# Tuning a minibinder against Ran GTPase-activating protein

Target, the Ran GTPase-activating protein from Nosematidae: MLFSLKNQEKKYIDKSDTESIVKDLMINPEKITELDLTSNVFKPKAFEGICECIEKMKNLKFVVLDEIFTTLVKEDMLSCFVMVSKALMNKNLEVLDLSNNALSSDLPNEFLDLLSSLDSLKVLKVRNCGLGLMGADKLGECFTRLKKGNLEYLDLAQNRFFKFPQILAIGLSTLKNLRVLHLEFNTIEKDSMSSFLPLLLDKPLEILDIRDNFLNLKGCQTLGEMFCVMDLKELMIGDCLMHDEGVKAFLKEASTRPVTLGLPGDIEVNVNCELLDLSYNDFEQESLNLLVDFVEKYQIRKLLINGNYFEETDKLKTTMEKYGGVLVEEDEYKEEEIIKEEIDENLLGMVSNL

Starting binder, 90 residues: MAEYEEYLKEELRGIVKNPSNPRVRQRKKGFLLRFIRRRNLTKEEARELIRIARDYLEELADALDDDDRERRRLIREFAREVDRVLDRYR

This is the structural model for those sequences.
């Protein structure tokens, strides 16, 4: 059963403000498997009763706490964060979403202990939380303490990493079931990216988003190797400063992926790449012919090349239309769009499909 | 800010090849705006980043050979265009 206060944008200051919520939660807390508090603010006294109810929800599996610490002074935020961490400690959570909370690197021990114990966790989202290097390293340490490493979906986007955190890299190396990784918008320097990406080669990744982190030639080569050995459904490498040299390095390595059916026992090698995002990488016209050969061979379903310096793209478009592929070649928008996340449907769909 | 400078300068350096091309100029300005938005920079941080971009463009113009007067003028014109982005963050 889902209990949701999603997007009510209410502020609950004292115990009486949550009294009716607590009564509703206490009717049958064991039936509650999903809790969504998105975009509401709870002061410690108001949140205390809710956390007491959470403690009784022994079948709770899906917890969304997206944007619930806004406008709180730090002391109050930490108090609430400690309370909910304690209340969740004895659960077999499958989904935990803490996105859009100004957690910074000041993660309380109660939370770190909780996270280190969540062996059933399949989805963790800590998007846009200001973690920085120190916060990310604390998460990496938690991952190394997990006994089962069941995590399949990890969202660490928009956390101001600047470099790839060393302890986080170690922690990620232990996640043998990781299928989705979001690292976009972290401004990770290219030497860090090229050191990190090889650690993903043994993961069962289906979706990798590293947009707006930076790539050198070695990083681009490793991405090509990942294309060869993985069944990536989505690879988003837009805004990565690849240039023509980078896309050539990527495509050269990626093109070694076998596609022939000439031997007994060979599998059909239509790749399952639903989306390849190469947008905003400063590519010039010379790269277009390499892309034509690549999509003809691997039949990429959707290719984003918008925001590059191509002068004409007709050959690429015609080639993709022959197999029903979609080419996105729009020039940049006049106004920037904020990337929106669909919380309930995407989150539930991902757990179901994992 | 120092963490951002290398990558911002790498993106901006491309203006030297095609300083008059409107698509190149719009792309470089668009990069700056996307960079700011995706990192949730404060207004003060955004203004500083824009000033770093403007100053680097002036530096690129200053480094050109004396007989590259038109290219220098175009890059300085683009530096002024980038400087006007400050108005978004007042």
């Amino acid at each position: 059963m889902l209990f949701s206060l999603k997007n009510q944008e209410k502020k609950y200051i004292d115990k009486s403000d949550t009294e009716s919520i607590v009564k509703d939660l206490m009717i049958n807390p064991e039936k509650i498997t999903e809790l969504d508090l998105t975009s509401n603010v709870f002061k410690p006294k108001a949140f205390e009763g809710i956390c007491e109810c959470i403690e009784k929800m022994k079948n709770l599996k899906f917890v969304v706490l997206d944007e619930i610490f806004t406008t709180l002074v730090k002391e109050d935020m930490l108090s609430c964060f400690v309370m909910v961490s304690k209340a969740l400690m004895n659960k077999n959570l499958e989904v935990l979403d803490l996105s859009n909370n100004a957690l910074s690197s000041d993660l309380p021990n109660e939370f770190l202990d909780l996270l280190s114990s969540l062996d059933s966790l399949k989805v963790l989202k800590v998007r846009n939380c200001g973690l920085g290097l120190m916060g990310a390293d604390k998460l990496g340490e938690c991952f190394t303490r997990l006994k089962k490493g069941n995590l399949e979906y990890l969202d660490l986007a928009q956390n101001r990493f600047f470099k790839f955190p060393q302890i986080l890299a170690i922690g990620l190396s232990t996640l043998k079931n990781l299928r989705v990784l979001h690292l976009e918008f972290n401004t990770i320097e290219k030497d860090s990216m090229s050191s990190f990406l090889p650690l993903l080669l043994d993961k069962p990744l289906e979706i990798l988003d590293i947009r707006d982190n930076f790539l050198n030639l070695k990083g681009c080569q490793t991405l090509g190797e990942m294309f060869c050995v993985m069944d990536l459904k989505e690879l988003m490498i837009g805004d990565c400063l690849m240039h023509d040299e980078g896309v050539k390095a990527f495509l050269k390595e990626a093109s070694t992926r076998p596609v022939t059916l000439g031997l007994p026992g060979d599998i059909e090698v239509n790749v399952n790449c639903e989306l390849l995002d190469l947008s905003y990488n400063d590519f010039e016209q010379e790269s277009l012919n390499l892309l034509v050969d690549f999509v003809e061979k691997y039949q990429i379903r959707k290719l984003l090349i918008n925001g590059n310096y191509f002068e004409e793209t007709d050959k690429l478009k015609t080639t993709m239309e022959k197999y029903g592929g979609v080419l996105v070649e729009e020039d940049e928008y006049k106004e920037e769009e904020i990337i929106k996340e669909e919380i309930d449907e995407n989150l539930l769909g991902m757990v179901s499909n994992l | 800010m120092a963490e951002y400078e290398e990558y911002l300068k790498e993106e901006l350096r491309g203006i030297v090849k095609n300083p008059s091309n409107p698509r190149v100029r719009q792309r470089k300005k668009g990069f700056l705006l996307r960079f700011i938005r995706r990192r949730n920079l404060t207004k003060e941080e955004a203004r500083e980043l824009i000033r770093i971009a403007r100053d680097y463009l002036e530096e690129l113009a200053d480094a050109l050979d004396d007989d590259d007067r038109e290219r220098r003028r175009l890059i300085r014109e683009f530096a002024r265009e980038v400087d006007r982005v400050l108005d978004r963050y007042r």

The target's site consists mostly of loops, with aromatic residues (F162, F185, F214, Y280, Y309), acidic ones (D212, D239, D282) and basic ones (R160, K190). Every structure and binding outcome here is computed, not measured. Each variant is built on and compared with the template, the best design so far. All mutations are in the binder.

## 1. R34Y

Q: R34, on binder helix 2, forms a salt bridge with target D239 and rests against Y280. What does tyrosine do here?

A: Predicted affinity falls, and no reliable pose emerges. Tyrosine probably cannot replace the charge pairing.

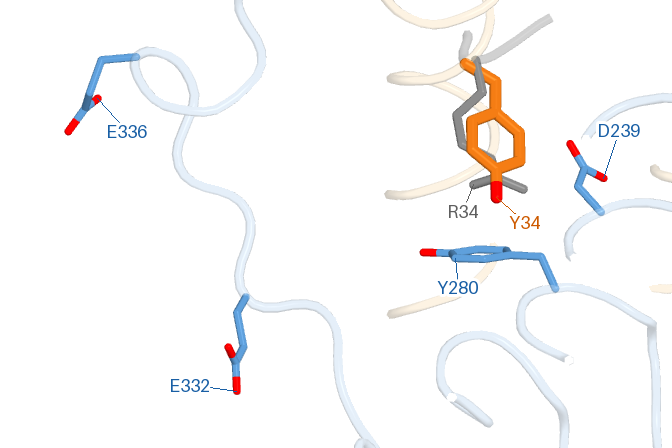
R34Y, with the old side chain gray, the new one orange and target residues, including D239 and Y280, blue. Each close-up shows one of several predicted models, with close polar atoms joined by dashes; the description keeps to bonds found in a majority of the models.

## 2. R39K

Q: R39, on helix 2, pairs with target D212 and hydrogen-bonds to T187, R160 and the D212 backbone. How does lysine compare?

A: It is expected to hurt, and the binder's placement becomes uncertain. The charge remains, so arginine's branched hydrogen-bonding tip likely matters.

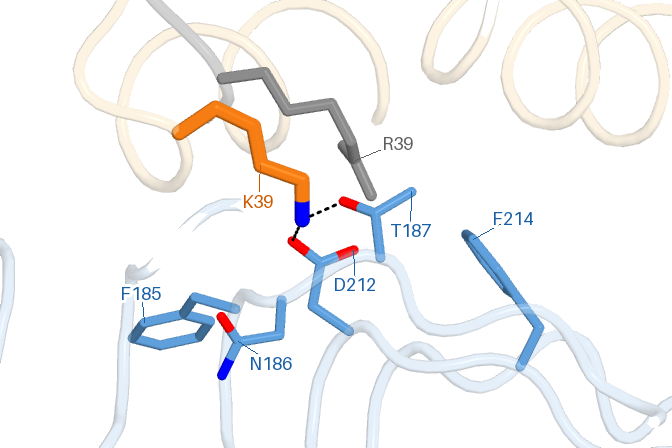
R39K near target T187 and D212.

## 3. R38N

Q: R38, on helix 2, bridges target D212 and D239, touches F185 and bonds through its backbone to Q158. What follows from asparagine?

A: Predicted affinity rises, making this the template. N38 keeps the Q158 and F185 contacts and trades both salt bridges for a hydrogen bond to D212. It may ease charge crowding beside binder R34 and R39.

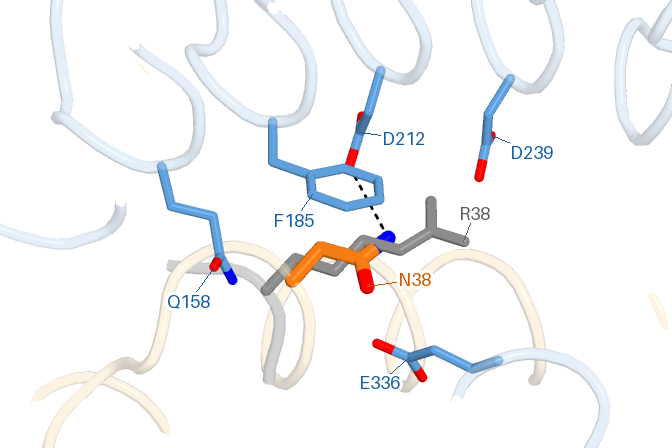
R38N with target Q158, F185, D212 and D239.

## 4. R34A

Q: Binder R34 still meets target D239 and Y280. What if it becomes alanine?

A: This is expected to reduce affinity sharply, and it yields no dependable pose. As with tyrosine, the missing salt bridge is a likely cause.

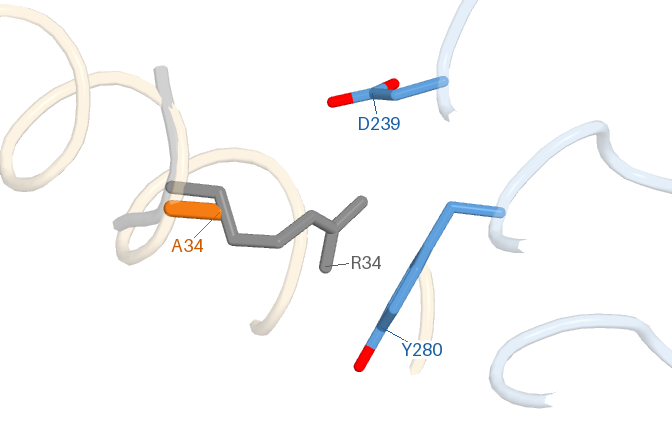
R34A beside target D239 and Y280.

## 5. E3L, V24L, R27Q, N38V

Q: E3, on helix 1, touches target F162. On helix 2, V24 meets target Y309, R27 meets G307 and Y309, and N38 meets Q158, F185 and D212. How do these mutations fare together?

A: The variant is far inferior by the score and cannot be placed reliably. Valine lacks N38's polar side chain, but no single mutation can be blamed.

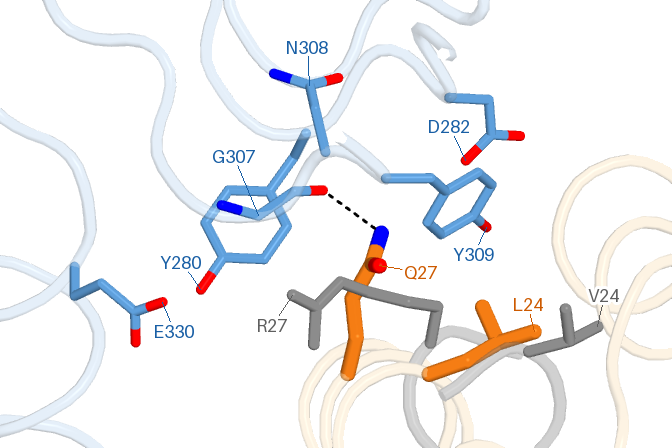
R27Q and V24L near target G307 and Y309.

## 6. E3V, R27L, R34T, R37K

Q: Binder E3 contacts target F162, R27 contacts G307 and Y309, and R34 contacts D239 and Y280. R37, on helix 2, grazes Q158 and E336. What does replacing all four do?

A: Predicted affinity falls steeply, leaving the pose unresolved. Losing R34 plausibly contributes, given its earlier single mutations.

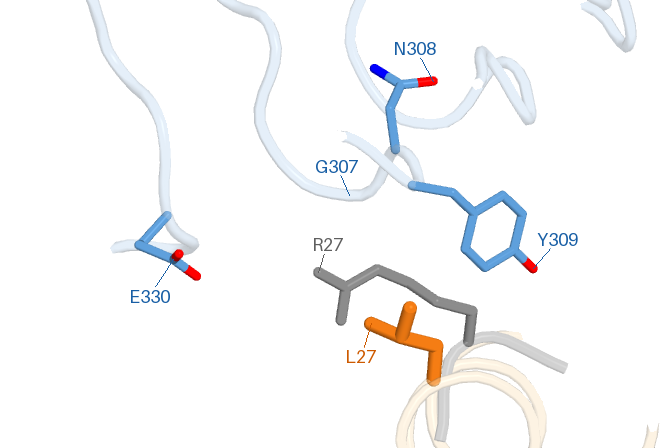
R27L, overlaid on the template's pose, near target G307 and Y309.

## 7. E45S

Q: E45, on helix 3, forms a salt bridge with target R160. What does serine change?

A: It is expected to reduce affinity. S45 makes no lasting contact, the binder shifts, and the backbones of its R39 and N40 lose their hydrogen bonds to R160. The bridge may hold this edge in place.

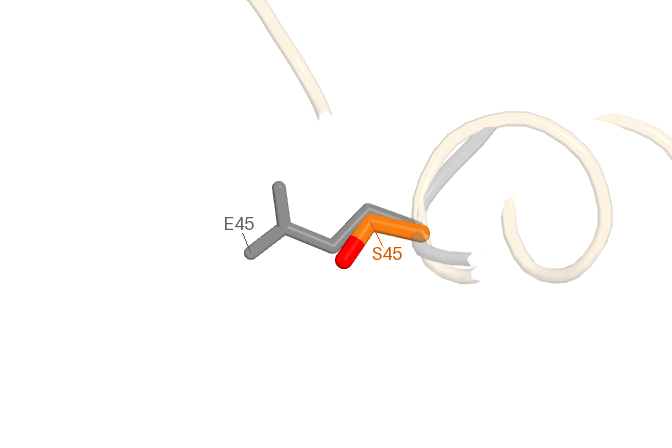
E45S, with the earlier binder overlaid on the new pose.

## 8. E3D, R23E, R37K, I50V

Q: Binder E3 touches target F162, R23 (helix 2) bonds to the N308 and F310 backbones, and R37 skims Q158 and E336. I50 (helix 3) has no consistent contact. What is the combined effect?

A: The variant is inferior by the score. D3 retains F162, E23 only brushes N308, and K37 and V50 stay peripheral. The binder moves, and its R27 gains a bond to the N308 backbone. Losing R23's hydrogen bonds may matter, though that change is not isolated.

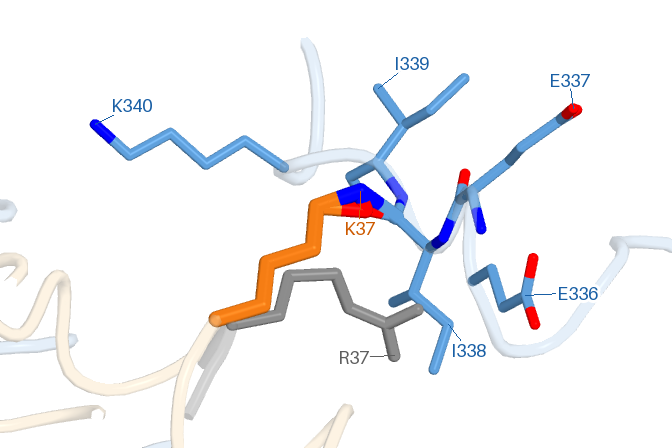
R37K near target E336 and E337.

## 9. V16A, S20A, R27A, L49I

Q: Binder R27 lies against target G307 and Y309, while V16 (helix 1), S20 (a loop) and L49 (helix 3) lack stable target contacts. How does this set perform?

A: It is expected to enhance affinity, and all four mutations join the template. A27 keeps Y309. In a shifted pose, binder Y7 gains contact with target T187, while hydrogen bonds to K190, N308 and Y309 disappear. These contacts do not clearly explain the gain.

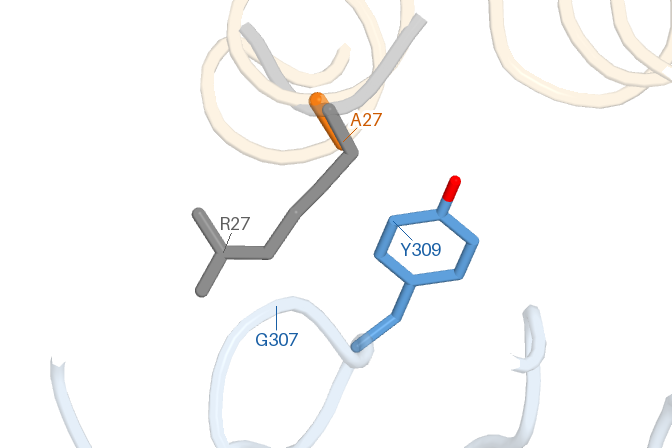
R27A near target G307 and Y309, with the earlier binder overlaid on the new pose.

## 10. Y4I, Y7N, A27Q, R34H

Q: On helix 1, Y4 touches target F162, while Y7 touches T187 and F214 and bonds to D212. Binder A27 meets Y309, and R34 meets D239 and Y280. What happens when all four change?

A: The combination is expected to hurt badly, and no trustworthy pose results. Losing both aromatic packing and R34's salt bridge could account for this.

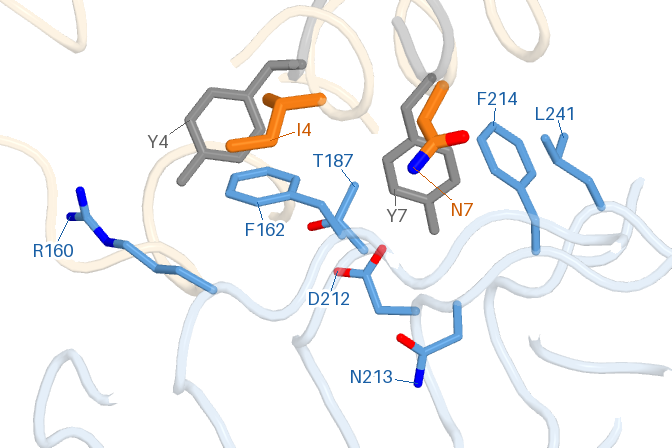
Y7N and Y4I, overlaid on the template's pose, near target F162, T187 and F214.

## 11. N38S

Q: Binder N38 now rests on target F185 and bonds through its backbone to Q158. How does serine fare?

A: By the score, it is far inferior. Both contacts persist, so they leave the drop unexplained. Asparagine may simply fit this space better than either serine or arginine.

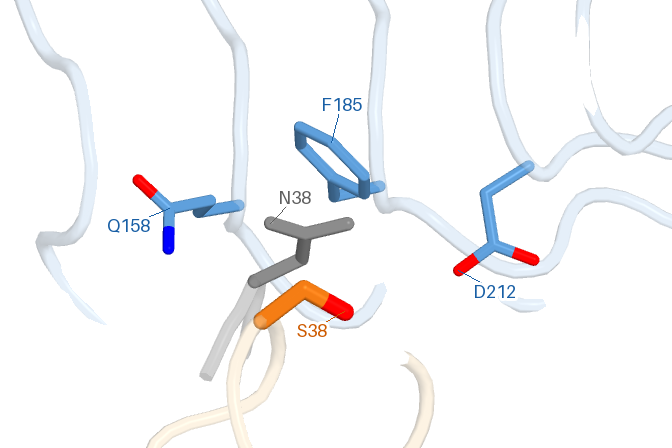
N38S with target Q158, F185 and D212.

## 12. E3I

Q: Binder E3 lies against target F162. What does hydrophobic isoleucine do beside that ring?

A: Predicted affinity falls. I3 still touches F162, and binder K28 regains a hydrogen bond to target Y309, so the contacts offer no clear cause.

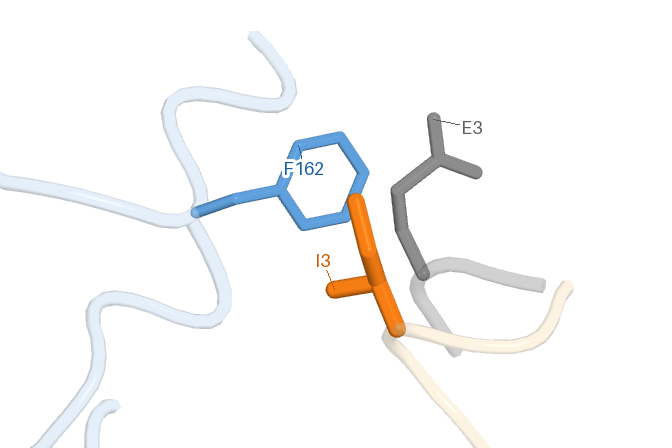
E3I beside target F162.

## 13. Y7N

Q: Binder Y7 contacts target T187 and F214 and hydrogen-bonds to D212. What does asparagine do on its own?

A: It is expected to reduce affinity. N7 keeps only F214, and the binder repositions, its R39 gaining a bond to the D212 backbone. The shorter side chain probably cannot span the patch that tyrosine covers.

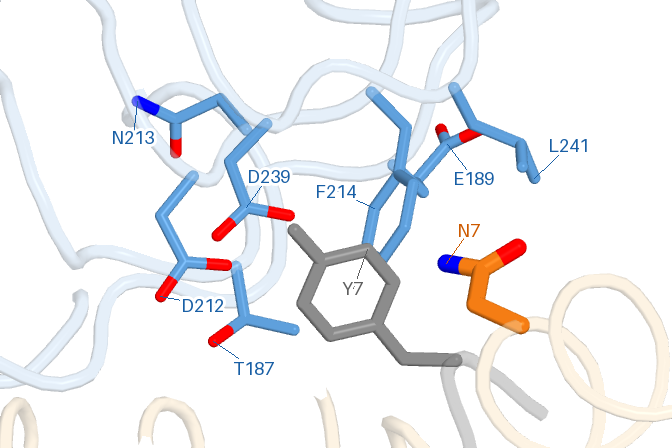
Y7N near target T187, D212 and F214.

## 14. N18H

Q: N18, in a binder loop, brushes target E284. What comes of histidine?

A: Predicted affinity is essentially unchanged, so the template stays. H18 hydrogen-bonds to E284, but binder R23 loses its bond to the target's F310 backbone, perhaps an even trade.

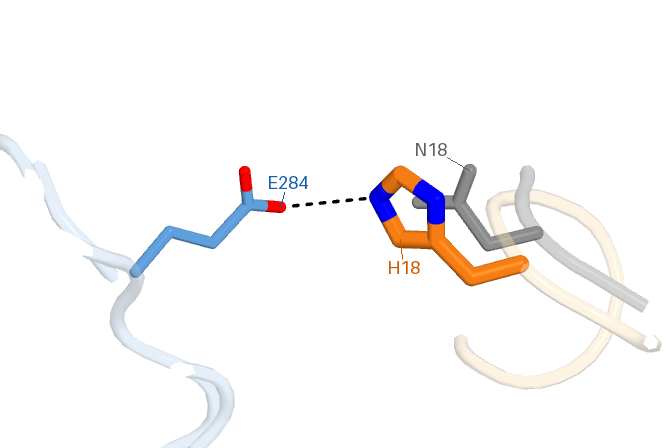
N18H beside target E284.

## 15. E11K

Q: E11, on helix 1, touches target L241 and sits near D239 and D282. What does reversing its charge do?

A: Predicted affinity rises greatly, and this becomes the template. K11 forms salt bridges with both aspartates, touches F214 and bonds to the Y280 backbone. Binder Y7 gains contacts with target N213, and E10 with K190. Turning repulsion into attraction is the likely reason.

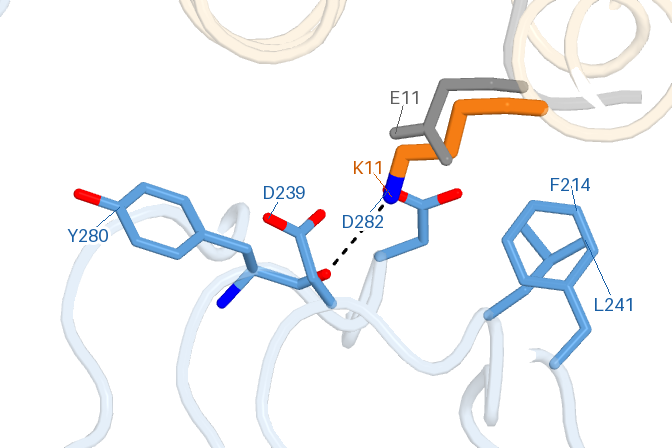
E11K with target F214, D239, Y280 and D282.

## What this target wants

The best design is far superior to the start by the score and has a confidently predicted interface. It carries E11K, V16A, S20A, R27A, R38N and L49I.

Final binder: MAEYEEYLKEKLRGIAKNPANPRVRQAKKGFLLRFIRNRNLTKEEAREIIRIARDYLEELADALDDDDRERRRLIREFAREVDRVLDRYR

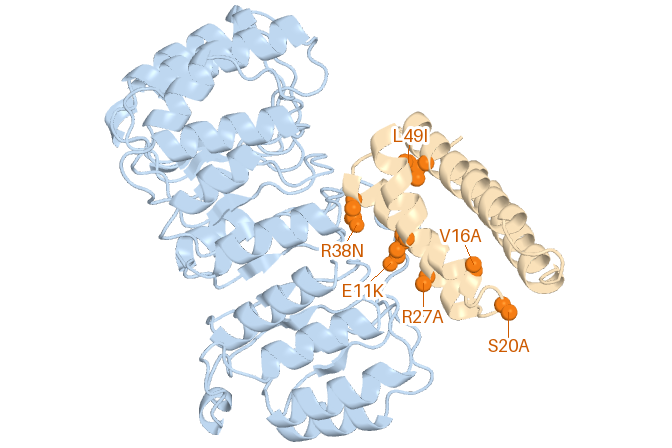
The final complex, with the target pale blue, the binder pale orange and mutated side chains as orange spheres.

The predictions favor well-placed positive charges facing the target's aspartates: lysine at binder position 11 for D239 and D282, arginine at 34 for D239, and arginine at 39 for D212. Position 38 is an exception, preferring asparagine to arginine or serine. They also favor tyrosine at 7, across target T187 and F214, and keeping glutamate at 3 and 45.

Binder Y4 against target F162, V24 and A27 against Y309, and salt bridges from E10 to K190 and K28 to D282 extend the modelled interface, though none is tested alone. The predictions argue against an acid at 11, replacing R34 or R39, shrinking Y7, and assuming that a hydrophobic residue at 3 will suit F162.